The starting design is a nanobody that rests its three binding loops, CDR1 to CDR3, against a DUF1269 domain-containing protein.

Target sequence: MVKVGPVEVIVCVFPQHAISQRVVEALRDAVQYGGVALIDVVLVSRKDPDSVMVTDLDDGLGPEWSELIIDPRPMILLSEADLNLVVQFVRSEETALVAVIEHRWARMLLQEVEHANGFTPLHARIPHDVTVRAFQADETAAS

Starting nanobody: QVQLVESGGGLVQPGRSLRLSCAASGYVSRLWNSAWYRQAPGKQRELVASIVLENIINYADSVKGRFTISRDNGKNTVYLQMNSLKPEDTAVYYCNVRSKKYWGQGTQVTVSS

Structure prediction before any mutation:
Amino acid sequence: MVKVGPVEVIVCVFPQHAISQRVVEALRDAVQYGGVALIDVVLVSRKDPDSVMVTDLDDGLGPEWSELIIDPRPMILLSEADLNLVVQFVRSEETALVAVIEHRWARMLLQEVEHANGFTPLHARIPHDVTVRAFQADETAAS
Amino acid sequence: QVQLVESGGGLVQPGRSLRLSCAASGYVSRLWNSAWYRQAPGKQRELVASIVLENIINYADSVKGRFTISRDNGKNTVYLQMNSLKPEDTAVYYCNVRSKKYWGQGTQVTVSS
């Protein structure tokens, strides 16, 4: 019986090739305290318009990334089509961090929903920027 | 561990075509970065064509319009279609995957009358 929670792909683009230590630490904290597991990491870098590089765990991302992925899944969830979309956001001298995250906190909830003969007809995600704009609009209307 | 076997080289007359194949075996998921290099006697190894994520393709200027790189994910195989071959294309052709991490043994291409 495969027990896995919902999986999310998050893409962050940075104006330099190195990923800051603070970003790595934020992911470490999410894994340690946030009820998530980091399943996979891929870096997409562009040196110039014609020079793109994809680096993953098999290419040796370094110990800071390998230590974060302590329970890797045998399934490969990122497709070439997914990464081709990411490439479109990456300009020269930029790097995208592509993180595949399992929401482990939801695993137990969904198991108990199934145990109770329930089902989950809706799972929706509201993007961060949409949420921020909604809160800002609400504050303006309340004034 | 990835093992690469090139094939399809040979002796051909100018203007003819060859298709090189590079079959990958072993642990082969995620062959995102693949390339063909070539090395003529007494010269440095040079990039001929590269393919990243099936869609990001680059060619050396000397082969643009004549050579085509492609990949068949179902067969874990990278191809180089070489049309309108010239004597200056004579070289040992090497398959490379994973950004220079894995190399084949090479296959000889000789273009001469």

All structures and outcomes here come from a structural model and, though plausible, have not been checked by experiment. Residues are numbered sequentially along each chain, without an antibody numbering scheme.

The binder's Trp32, Leu53 and Ile56 cover a hydrophobic patch formed by target Val52 and Val54 on a strand and Leu83 and Val87 on a helix. Around it, binder Arg30, Arg71 and Arg98 pair with acidic side chains. This design is the first baseline, and edits carry forward only when a mutant improves on the baseline.

The first mutant has phenylalanine in place of Tyr27, a CDR1 residue lying against target Asp58. The predicted effect is neutral. The new ring only grazes Asp58, suggesting that neither this contact nor the tyrosine hydroxyl matters much.

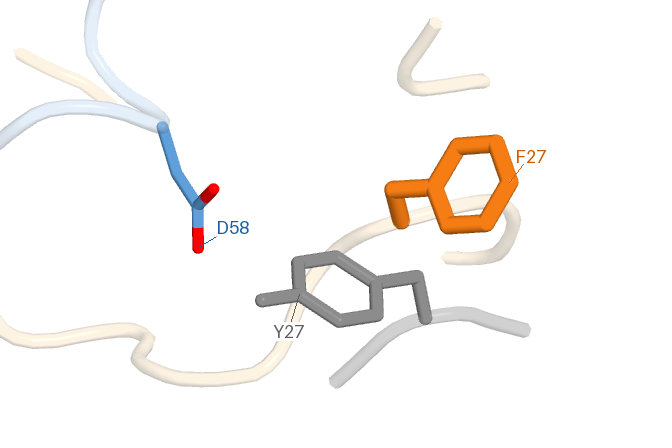
Phenylalanine (orange) in place of Tyr27 (gray), with target Asp58 (blue). Dashes in these pictures mark polar contacts in a single prediction; only those that persist from model to model count as bonds in the text.

Next, CDR2 takes methionine in place of Leu53 and valine in place of Ile56. The leucine touches target Val54, Glu80, Leu83 and Asn84, and the isoleucine target Val52 and Val87. The predicted effect is negative. No reliable pose emerges, but flexible methionine and shorter valine may fill the patch less snugly.

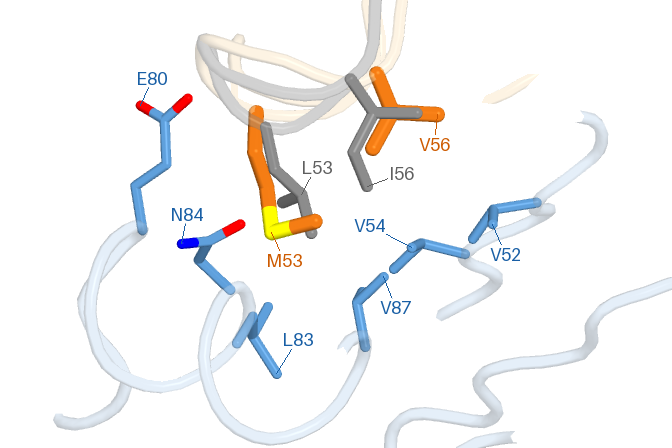
Methionine in place of Leu53 and valine in place of Ile56, with target Val52, Val54 and Leu83.

Another mutant combines glycine in place of Ser29, tyrosine in place of Arg30, isoleucine in place of Asn33 and phenylalanine in place of Leu53 on the patch. In CDR1, Ser29 brushes target Asp58 and Ile76, Arg30 forms salt bridges with target Asp40 and Asp56, and Asn33 hydrogen-bonds to the target's Val54 backbone. The prediction is strongly negative. The pose is uncertain, though lost charge pairing and crowding are plausible causes.

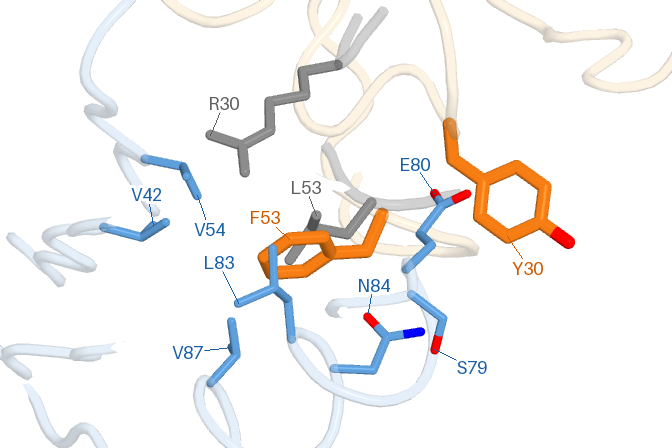
Phenylalanine in place of Leu53 and tyrosine in place of Arg30, with target Val42, Val54 and Leu83.

Histidine in place of Leu53 and tryptophan in place of Ile56 again alter the CDR2 pair covering the target's valines. Together they have a large negative predicted effect. Their contacts cannot be assigned, but polar histidine and bulky tryptophan may fit this surface poorly.

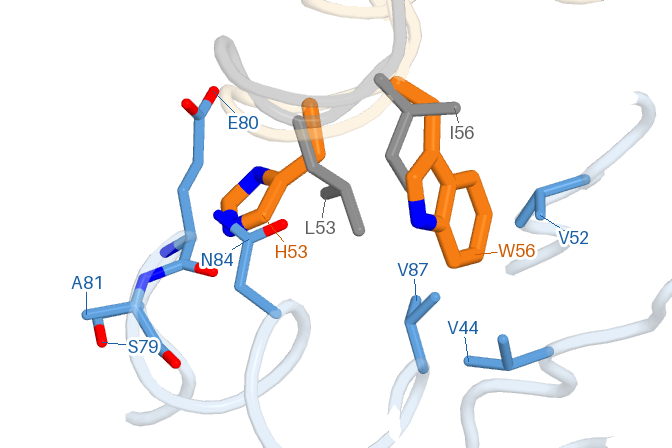
Tryptophan in place of Ile56 and histidine in place of Leu53, overlaid on the baseline pose with target Val52, Glu80 and Val87.

In CDR1, methionine in place of Tyr27 and glutamate in place of Arg30 change the partners of target Asp58, Asp40 and Asp56. The predicted result is negative. There is no dependable pose, but the aspartates that attract arginine would be expected to repel glutamate.

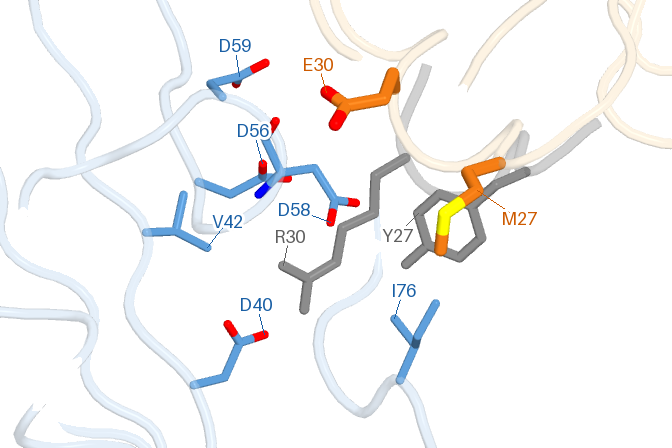
Glutamate in place of Arg30 and methionine in place of Tyr27, overlaid on the baseline pose with target Asp40, Asp56 and Asp58.

A single edit, valine in place of Leu53, shortens the side chain spanning target Val54 and Leu83. Its predicted effect is negative, and the binder's placement becomes unclear. Since valine is also hydrophobic, leucine's reach and shape probably matter.

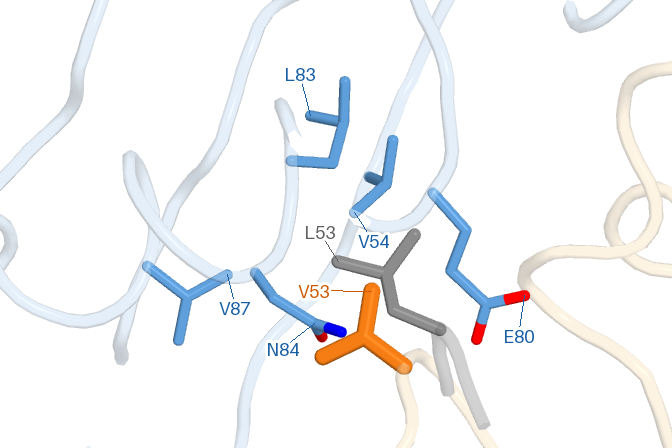
Valine in place of Leu53, with target Val54, Glu80, Leu83 and Asn84.

Valine in place of Arg98 removes a CDR3 charge paired with target Asp56, Asp58 and Asp59. The prediction is essentially unchanged, so the baseline stays. Valine keeps only a contact with Asp59. The salt bridges may contribute little overall, perhaps because water competes for the charges.

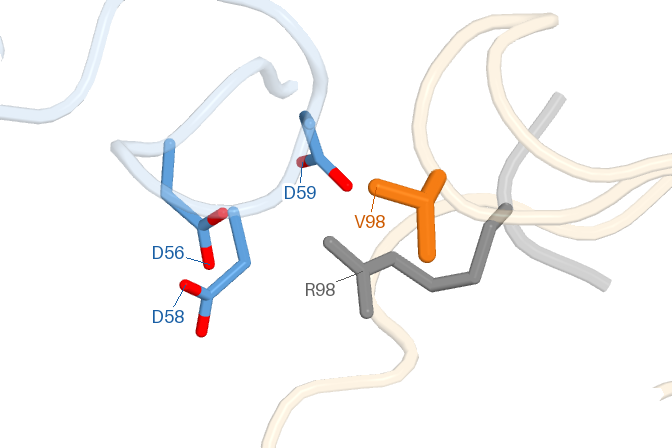
Valine in place of Arg98, with target Asp56, Asp58 and Asp59.

Valine in place of Leu53 returns alongside serine in place of Asn33 and histidine in place of both Asn55 and Asn58. Asn33 and Asn58 bond to the target backbone at Val54 and Asp50, while Asn55 skims target Asn84. The predicted effect is negative, with no settled pose. The valine edit could explain this alone, so the others remain hard to judge.

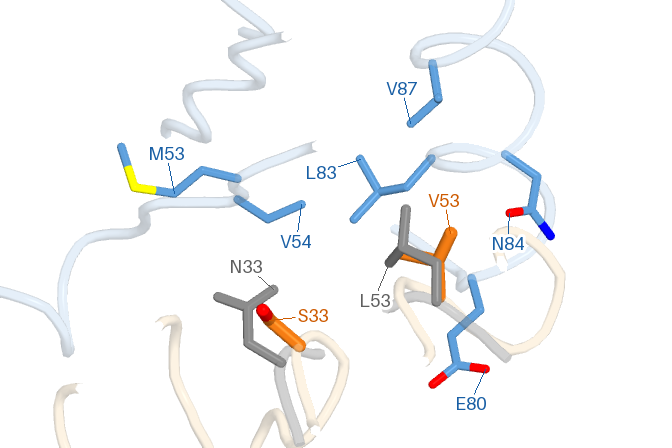
Valine in place of Leu53 and serine in place of Asn33, with target Met53, Val54 and Leu83.

The next mutant has phenylalanine in place of Trp32, leucine in place of Glu54, and glutamate in place of both Asn33 and Arg98. Trp32 covers target Val54, Glu80 and Leu83, Glu54 adjoins target Glu80, and the other two meet the target's strand and aspartate loop. The effect is predicted to be strongly negative. Contacts are unresolved, but adding acids to face an acidic site is a likely liability.

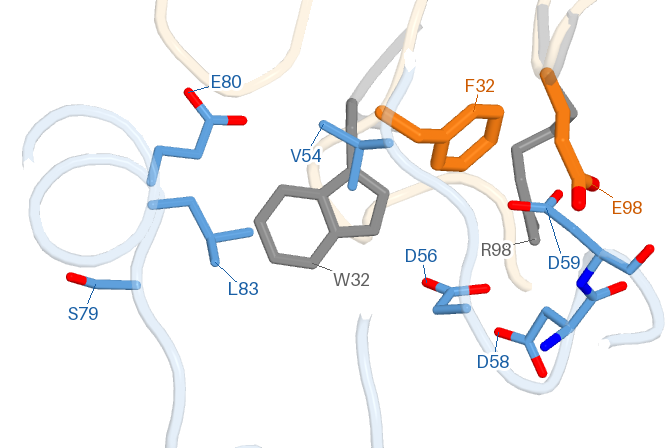
Phenylalanine in place of Trp32 and glutamate in place of Arg98, overlaid on the baseline pose with target Val54, Asp56 and Asp59.

Leucine in place of Asn33, tyrosine in place of Glu54, valine in place of Ile56 and histidine in place of Lys101 come together. The old residues meet, respectively, the target's Val54 backbone, Glu80, patch valines and Asp58 backbone. A large negative predicted effect follows. Without a trustworthy pose, lost backbone bonds and reduced packing are only possible explanations.

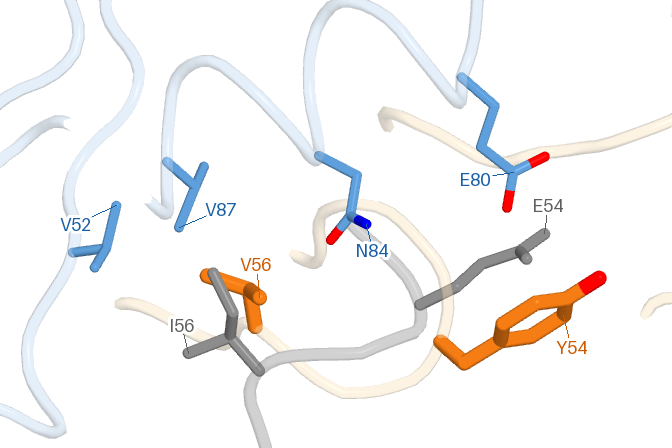
Valine in place of Ile56 and tyrosine in place of Glu54, with target Val52, Glu80 and Val87.

Another combination puts glycine in place of Ser29, alanine in place of Leu53, tryptophan in place of Ile56 and leucine in place of Arg98, altering contacts with both the patch and the aspartate loop. The prediction is negative. The pose is undetermined, although alanine would probably leave much of leucine's space empty.

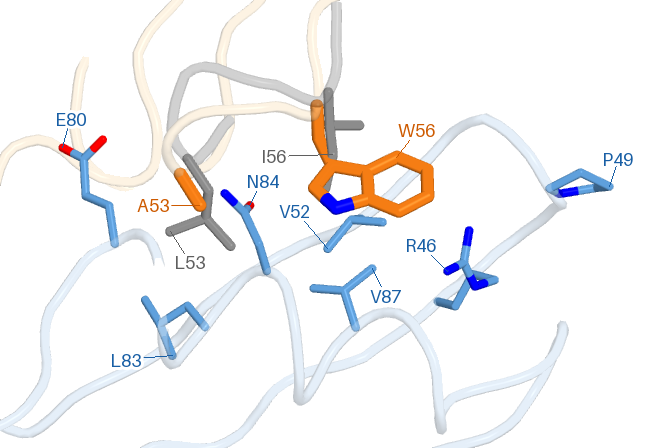
Alanine in place of Leu53 and tryptophan in place of Ile56, with target Val52, Leu83 and Val87.

Phenylalanine in place of Trp32 now appears alone. Besides covering the patch, the tryptophan hydrogen-bonds to target Asp56. The predicted effect is positive, and this mutant becomes the baseline. Phe32 makes a backbone hydrogen bond with target Glu80, and binder Leu31 settles against target Asp56 and Glu80. Meanwhile, binder Asn33 loses its bond to target Val54, and Arg98 releases target Asp58. The smaller ring may let CDR1 seat more comfortably. Its earlier companions apparently masked this benefit.

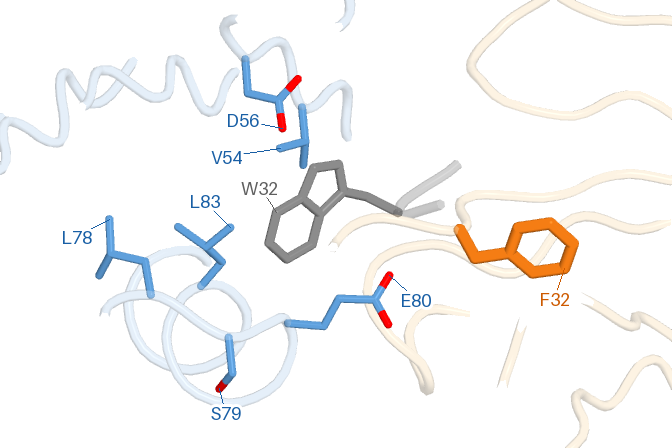
Phenylalanine in place of Trp32, with target Val54, Asp56, Glu80 and Leu83.

On this baseline come methionine in place of Ile56, which touches target Val52, Asn84 and Val87, and phenylalanine in place of Asn58, now just brushing target Asp50. The predicted effect is negative. Methionine retains both valines but loses Asn84, phenylalanine scarcely reaches Asp50, and binder Lys101 gains contact with target Asp59. These small shifts do not clearly explain the result.

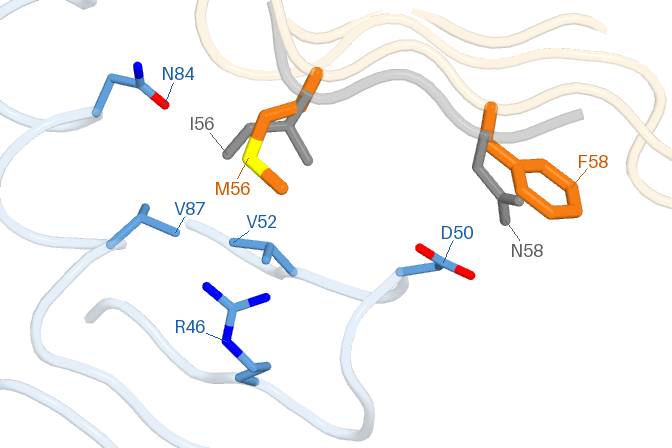
Methionine in place of Ile56 and phenylalanine in place of Asn58, with target Asp50, Val52 and Val87.

Tyrosine in place of Leu53 and tryptophan in place of Asn55 change two residues that now hydrogen-bond with target Asn84, the leucine through a backbone bond. The outcome is a strongly negative prediction. No clear pose results; two large rings may crowd the target helix.

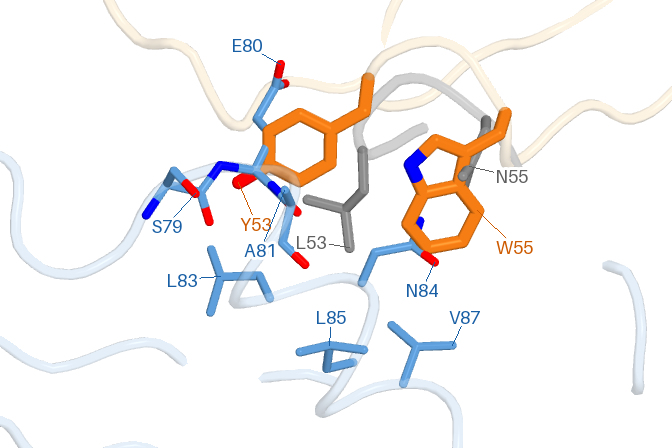
Tyrosine in place of Leu53 and tryptophan in place of Asn55, overlaid on the baseline pose with target Glu80, Leu83 and Asn84.

The following mutant carries isoleucine in place of Leu31, glycine in place of Glu54, lysine in place of Arg98 and asparagine in place of Ser99. Leu31 touches target Asp56 and Glu80, Glu54 sits against that same glutamate, Arg98 pairs with target Asp56 and Asp59, and Ser99 has no lasting partner. The predicted effect is positive, and all four edits join the baseline.

Lys98 pairs with target Asp58 and Asp59, while Asn99 touches target Met53 and bonds to the Val54 backbone. Ile31 and Gly54 hardly reach target Glu80, and Leu53 loses contact with it. Phe32 trades its backbone bond for packing against target Val54, Glu80 and Leu83. Relief of charge repulsion and the new strand bond may both help, but no edit is isolated.

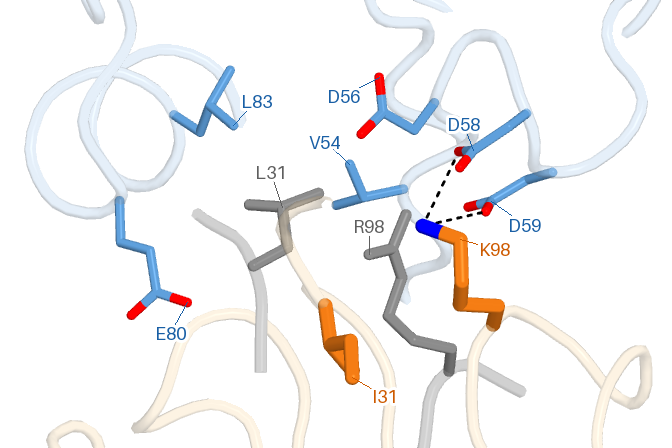
Lysine in place of Arg98 and isoleucine in place of Leu31, with target Asp56, Asp58, Asp59 and Glu80.

CDR2 then receives threonine in place of Asn55, which now only skims target Asn84, and phenylalanine in place of Ile56, which covers target Val52 and Val87. The pair has a positive predicted effect and is kept. Thr55 hydrogen-bonds to Asn84, and Phe56 holds both valines while extending to target Asp50. Binder Leu53 regains target Glu80, although Ser29 loses a bond to target Asp58, and Asn58 and Asn99 lose packing against target Asp50 and Met53. Broader coverage, the added bond, or both may account for the gain.

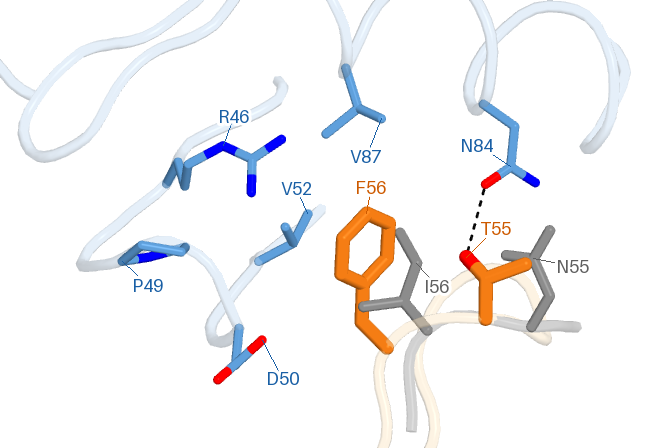
Phenylalanine in place of Ile56 and threonine in place of Asn55, with target Asp50, Val52, Asn84 and Val87.

This last mutant is the best overall. It is predicted to be far better than the start, with moderate confidence in its modelled interface.

Final nanobody: QVQLVESGGGLVQPGRSLRLSCAASGYVSRIFNSAWYRQAPGKQRELVASIVLGTFINYADSVKGRFTISRDNGKNTVYLQMNSLKPEDTAVYYCNVKNKKYWGQGTQVTVSS

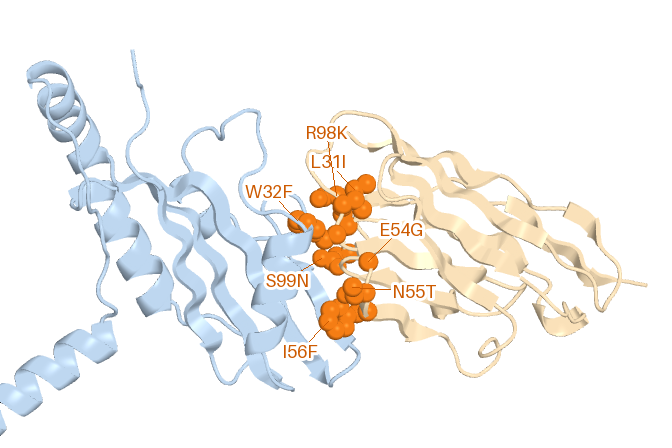
The final complex, with the target pale blue, the binder pale orange and side chains that differ from the start as orange spheres.

Against this target, the predictions favor closely fitted hydrophobic side chains over the strand and helix: phenylalanine at binder position 32, leucine at 53 and phenylalanine at 56. Single edits support the first two, whereas Phe56 is tested only with Thr55. Around this core, they favor small polar residues, with binder Asn33, Asn58 and Asn99 bonding to the target backbone and Thr55 to target Asn84. Binder Arg30, Arg71 and Lys98 complement the acidic rim, although the charge at 98 appears dispensable in the starting design.

The predictions argue against replacing Leu53, since every mutant that does so fares worse. More tentatively, because the evidence comes from combined edits, they disfavor tryptophan at binder positions 55 and 56 and acidic side chains facing the target's aspartates or Glu80.